# Editing a nanobody against a thioredoxin family protein

The target is a thioredoxin family protein from Gammaproteobacteria.

Target sequence: MTRTLTVYSRTGCHLCEQLLAQLAHLDLPDDVSLVTVDVDTDPALRARFDVDVPVVALDDEILCCHFLDETALRQALNDG

Starting nanobody, numbered sequentially along the chain: EVQLVESGGGVVQPGRSLRLSCAASGFTFSKYGMHWVRQAPGKGLEWIGNIFDDGNTNYNPSLKSLVTISRDDSTNTLYLQMNSLRAEDTAIYYCARPKNKNVRTSGAPDGLVYWGKGTLVTVSS

This is the structural model for those sequences.
């Protein structure tokens, strides 16, 4: 069973780049798939997340926005 | 220990094609996405593209028509085919790998943790 860790982002977003670099250095469980979604490719995502990117979600649960919350992420991965 | 060794660089005339190789060892190559990145003299890193463990590829839009990335999991080798080379393609070319399996991110070099030493490509008359 695979869990999806999604980063909602956009091109040219410096906070998004910094958050993704931080995530890249974390050990993630083998059952976690890390993906990015460009909010500008979908009008519904743009409307929902426009000012909040980057947004980190595990499956459908939003964990943090703008900056990575490693504590919230670890808790969500361990609770799952 | 993860090792990535690029080869195939050299001096090439404009308009020609060149294929670079990246020999991988120290990890299960077939389980990881692999990336190509380049750095022109005096410039920052430029992401070229990637190929995921399932074979799907993504490319830098500015290079998409000029490059093709492929992998051979039986020989643990990553390839970069470059066509219609220009002077601005002069750079050190690196292969790189993310830290974790199942990483589906693309488009930037910031998420890459293991890097080769690079191979120099010089496009010159």

All structures and binding changes here are computed predictions, not measurements.

## Round 1

Does editing the binder's Gly111 to Thr leave binding increased, decreased or unchanged?

Prediction: Greatly increased. In the binder's CDR3 loop, glycine only grazes target Ala24, whereas threonine rests against both Leu20 and Ala24, probably filling space beside this nonpolar stretch of helix. The edit is kept.

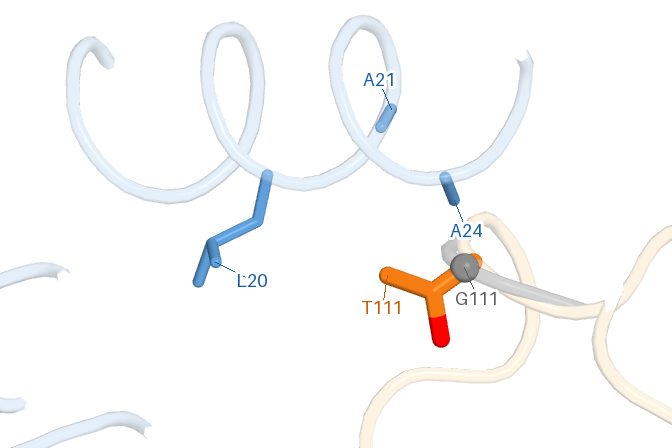
Gly111 to Thr, with the old residue gray, the new one orange and target Leu20, Ala21 and Ala24 blue. Only one of the repeated predictions is pictured each time, with dashes for its possible hydrogen bonds; only those that persist from model to model count as bonds in the text.

## Round 2

Suppose Asn102 to Tyr were present. Would the nanobody become a poorer binder?

Prediction: Yes, far poorer than the best design so far. Asn102, in CDR3, hydrogen-bonds to the target backbone at Asp30 and Leu34 and lies against Ser33. The variant has no reliable placement, perhaps because the ring is too bulky, so asparagine stays.

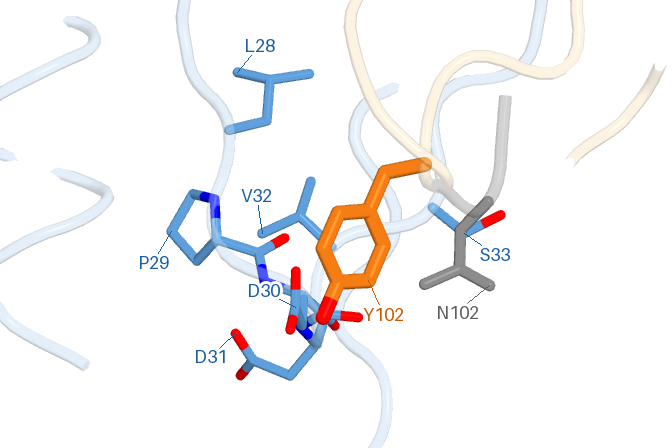
Asn102 to Tyr, overlaid on the earlier pose near target Asp30 and Ser33.

## Round 3

For binding, is Ala108 to Arg an upgrade or a downgrade?

Prediction: Neither; a sideways move. This CDR3 alanine makes no lasting contact, and arginine only brushes target residues including Ser9, Arg10 and Leu20. Packing gains and a loss elsewhere in the loop may offset each other. The edit is not carried forward.

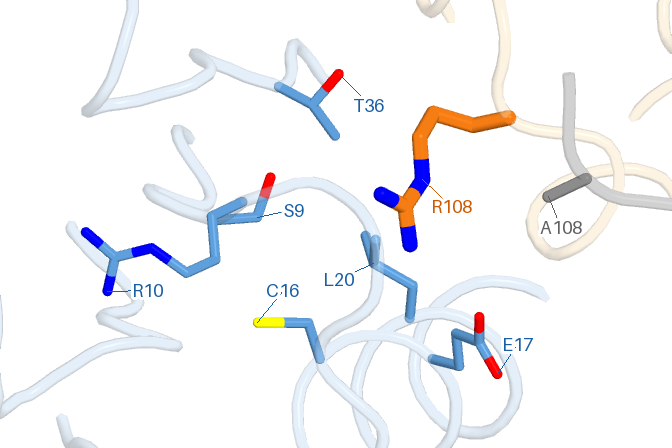
Ala108 to Arg near target Ser9, Arg10, Glu17 and Leu20.

## Round 4

Is binding increased, decreased or unchanged by Lys99 to Leu?

Prediction: Sharply decreased. Lys99, in CDR3, forms a salt bridge with target Asp27 and a hydrogen bond to the target's His25 backbone. A leucine side chain can supply neither, which may explain why no dependable pose emerges. Lysine stays.

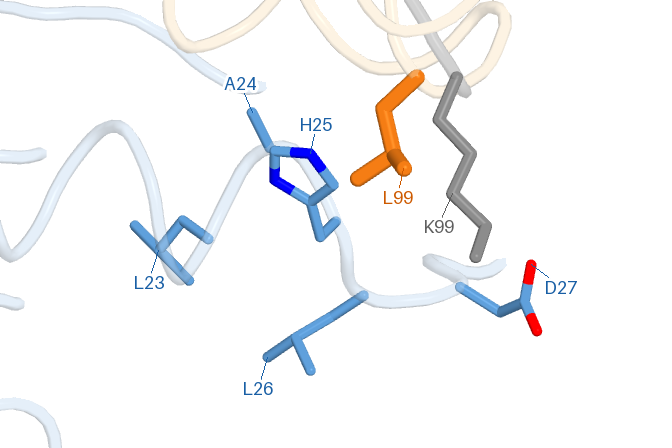
Lys99 to Leu, overlaid on the earlier pose near target His25 and Asp27.

## Round 5

Suppose the binder carried Lys101 to Tyr. Would it bind less well?

Prediction: Yes, much less well. Lys101 pairs with Asp30 in a target loop. Tyrosine removes the positive charge, a plausible reason the binder's position becomes uncertain. The edit is dropped.

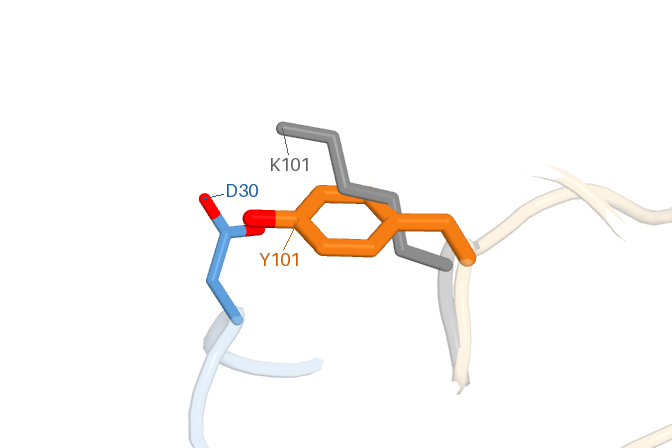
Lys101 to Tyr, overlaid on the earlier pose near target Asp30.

## Round 6

Is Asn100 to Phe with Thr111 to Tyr an upgrade or a downgrade?

Prediction: A large downgrade. Binder Asn100 hydrogen-bonds to the backbone of target Leu26 and Leu28, while binder Thr111 lies against the helix. Two aromatic rings may crowd these sites, but the variant cannot be placed reliably and neither edit can be singled out. Both are discarded.

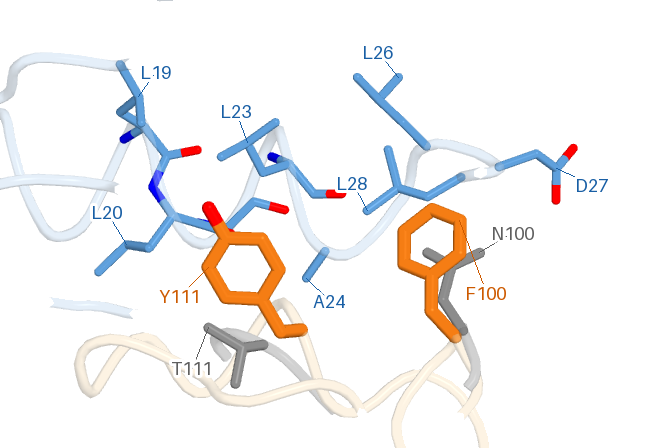
Asn100 to Phe and Thr111 to Tyr, overlaid on the earlier pose near target Leu20, Ala24, Leu26 and Leu28.

## Round 7

Does Asn100 to Val increase binding, decrease it or leave it unchanged?

Prediction: It decreases greatly, with no trustworthy pose. Valine is close to asparagine in size but lacks its amide, suggesting that the target's Leu26 to Leu28 loop needs a hydrogen-bonding partner. Asparagine stays.

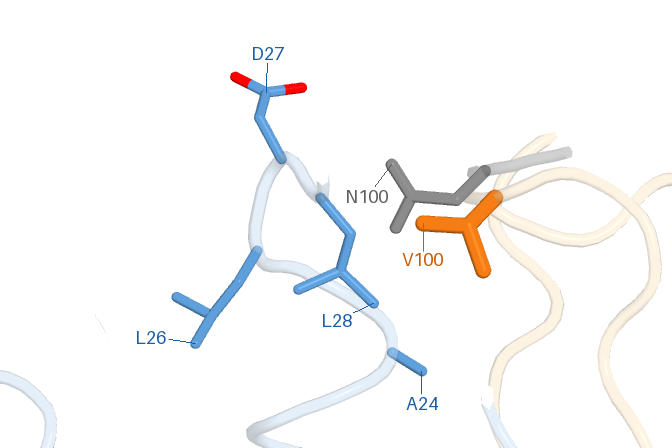
Asn100 to Val, overlaid on the earlier pose near target Leu26, Asp27 and Leu28.

## Round 8

Suppose Arg104 to Phe were present. Would binding suffer?

Prediction: Yes, severely. Arg104, in CDR3, pairs backbone to backbone with Leu34 on a target strand and leans on the adjoining Val35. Phenylalanine could in principle do both, so these contacts do not explain why the binding mode becomes unclear. Arginine stays.

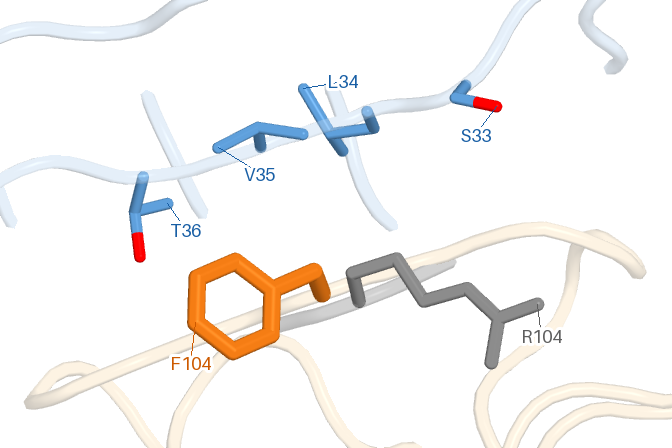
Arg104 to Phe beside target Leu34, Val35 and Thr36.

## Round 9

Is the variant with Arg104 to Lys and Thr111 to Leu an upgrade or a downgrade?

Prediction: A downgrade. Lys104 adds a backbone hydrogen bond with target Thr36 but loses the packing against Val35. Leu111 keeps the helix contacts and reaches target Leu34, which binder Thr105 stops touching. The loop may fit less well overall, though either edit could be responsible. Neither is kept.

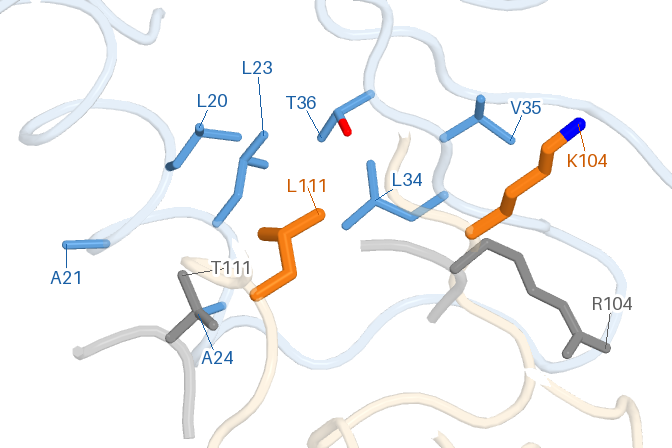
Arg104 to Lys and Thr111 to Leu near target Leu20, Ala24, Leu34 and Val35.

## Round 10

With Asn102 to Asp, is binding increased, decreased or unchanged?

Prediction: Greatly decreased, and no convincing complex forms. Aspartate keeps asparagine's shape, but its side chain cannot donate a hydrogen bond to the backbone of target Asp30. Its charge may also be repelled by that acidic residue. Asparagine stays.

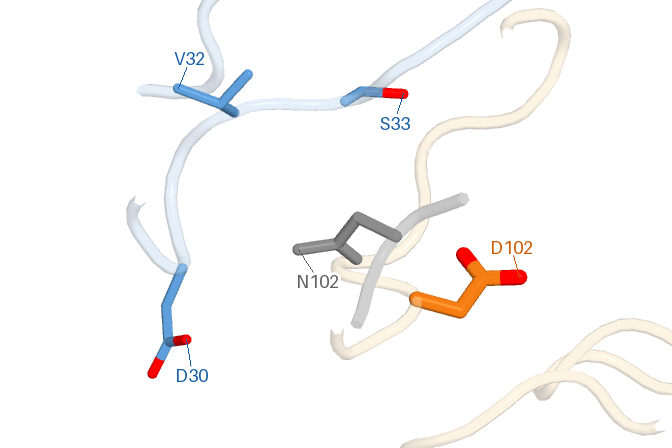
Asn102 to Asp, overlaid on the earlier pose near target Asp30, Val32 and Ser33.

## Round 11

Suppose Asn100 to Tyr and Arg104 to Ile were both present. Would this be a poorer binder?

Prediction: Yes, a far poorer one. The original residues hold the target's loop at Leu26 and Leu28 and its strand at Leu34 and Val35. The variant's pose is uncertain, and disturbing either site could account for that. Both edits are dropped.

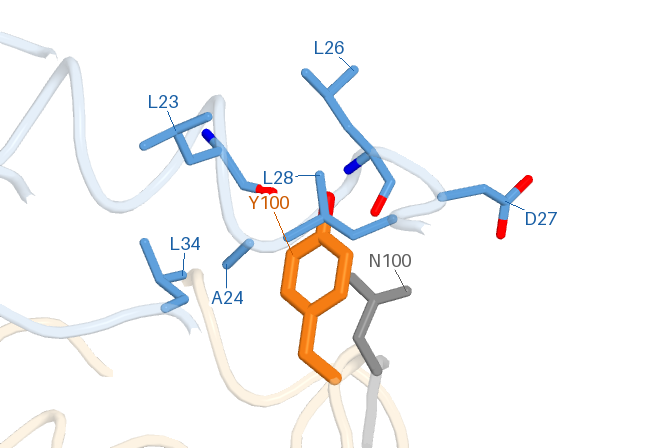
Asn100 to Tyr, overlaid on the earlier pose near target Leu26, Leu28 and Leu34.

## Round 12

For binding to the target, is Lys99 to Asn an upgrade or a downgrade?

Prediction: A steep downgrade, with no settled pose. Asparagine is polar, but shorter than lysine and uncharged. Together with the leucine result, this suggests that reaching target Asp27 with a positive charge matters more than polarity alone. Lysine stays.

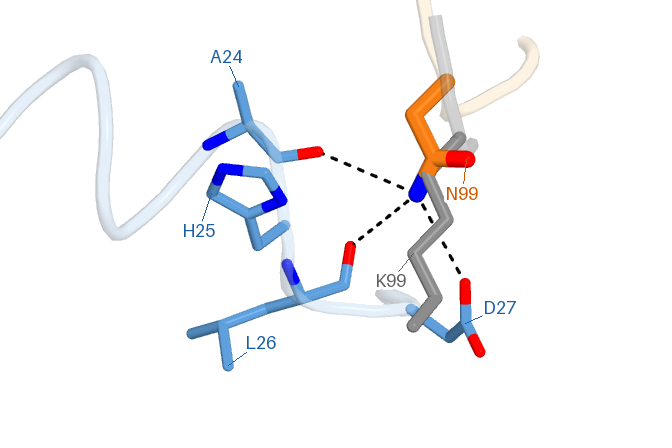
Lys99 to Asn beside target His25, Leu26 and Asp27.

## Round 13

Does Asp110 to Glu leave binding increased, decreased or unchanged?

Prediction: Increased. The CDR3 aspartate only skims the target helix, while the longer glutamate settles against its Glu17 and Leu20. The added packing seems to outweigh the nearness of two negative charges, although other loop contacts shift too. The edit joins Thr111 in the best design so far.

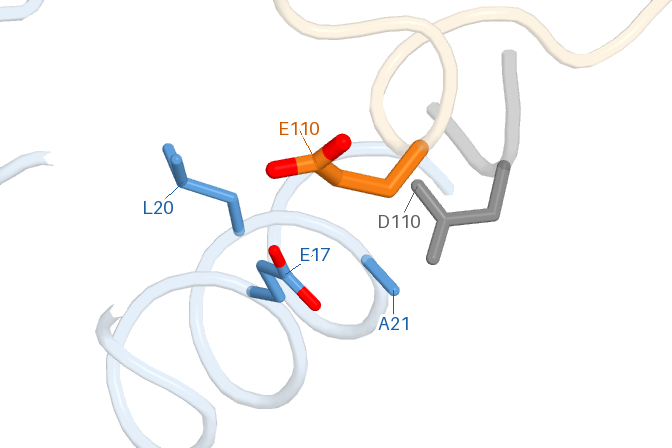
Asp110 to Glu beside target Glu17, Leu20 and Ala21.

## Round 14

Suppose the binder carried Asn102 to Gln and Thr105 to Tyr. Would it bind more poorly?

Prediction: Yes, far more poorly. Binder Asn102 bonds to the target backbone, and binder Thr105 sits against target Leu34 and Val35. Both replacements are larger and might disturb that fit, but no reliable pose emerges and their effects cannot be separated. Neither is kept.

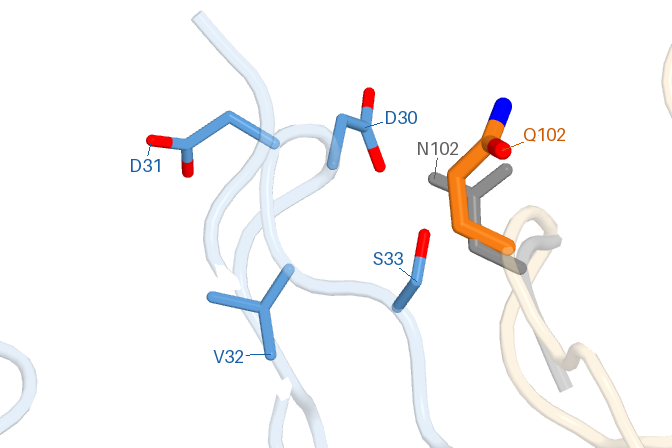
Asn102 to Gln near target Asp30, Val32 and Ser33.

## Round 15

Is Val103 to Phe an upgrade or a downgrade?

Prediction: A large downgrade. Valine touches target Leu34, and phenylalanine also reaches Leu23, Ala24 and Leu28. However, binder Asn100 loses its hydrogen bond and packing with target Leu28, and binder Lys101 loses its salt bridge. The ring appears to gain contact by displacing valuable polar interactions. Valine stays.

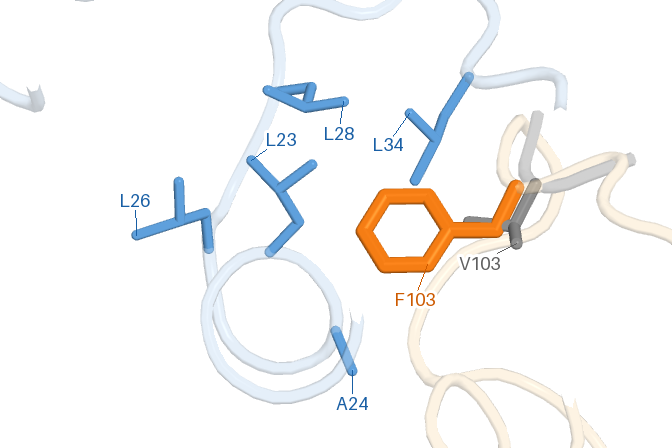
Val103 to Phe among target Leu23, Ala24, Leu28 and Leu34.

## Round 16

With Thr105 to Val and Ala108 to Arg, is binding increased, decreased or unchanged?

Prediction: Increased. Valine, a nonpolar match for threonine's shape, keeps contact with target Leu34 and Val35 and adds Thr36. Where alanine has no steady partner, arginine hydrogen-bonds to target Ser9 and the Arg10 backbone and lies against Leu20. Arginine alone makes little difference in round 3, but on an earlier design, so neither edit can take sole credit. Both are kept.

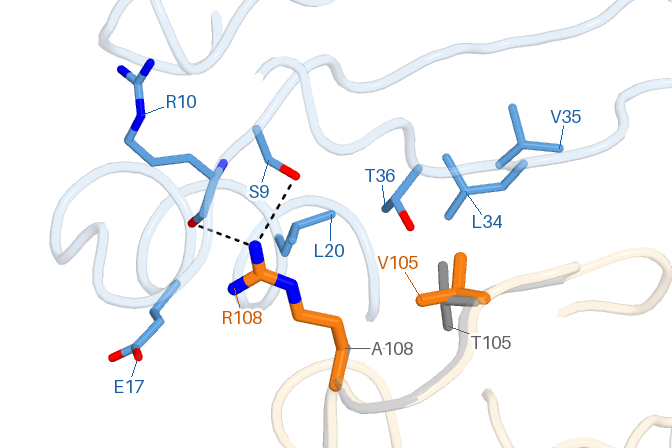
Thr105 to Val and Ala108 to Arg near target Ser9, Arg10, Leu20, Leu34 and Thr36.

## Which design ranks highest?

The best design combines Thr105 to Val, Ala108 to Arg, Asp110 to Glu and Gly111 to Thr. It is predicted to bind far better than the start, with a confidently modelled interface.

Final sequence: EVQLVESGGGVVQPGRSLRLSCAASGFTFSKYGMHWVRQAPGKGLEWIGNIFDDGNTNYNPSLKSLVTISRDDSTNTLYLQMNSLRAEDTAIYYCARPKNKNVRVSGRPETLVYWGKGTLVTVSS

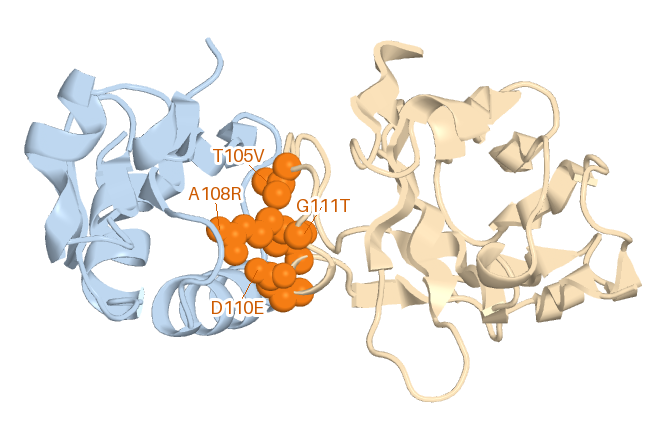
The final complex, with the target pale blue, the binder pale orange and side chains that differ from the start as orange spheres.

## What does this target want from a binder?

The predictions favor a CDR3 with a precise polar core: lysines at 99 and 101 facing target Asp27 and Asp30, asparagines at 100 and 102 bonding to the target backbone, and Arg104 along the strand.

Around that core, they favor modest packing groups on the binder: valine at 103, and glutamate at 110 and threonine at 111 against the target helix. Valine at 105 and arginine at 108 are favored as a pair.

They argue against removing either lysine's charge, replacing the asparagines, or putting aromatic rings at binder positions 100 to 104. Extra contact is not expected to help when it costs the core its hydrogen bonds and salt bridges.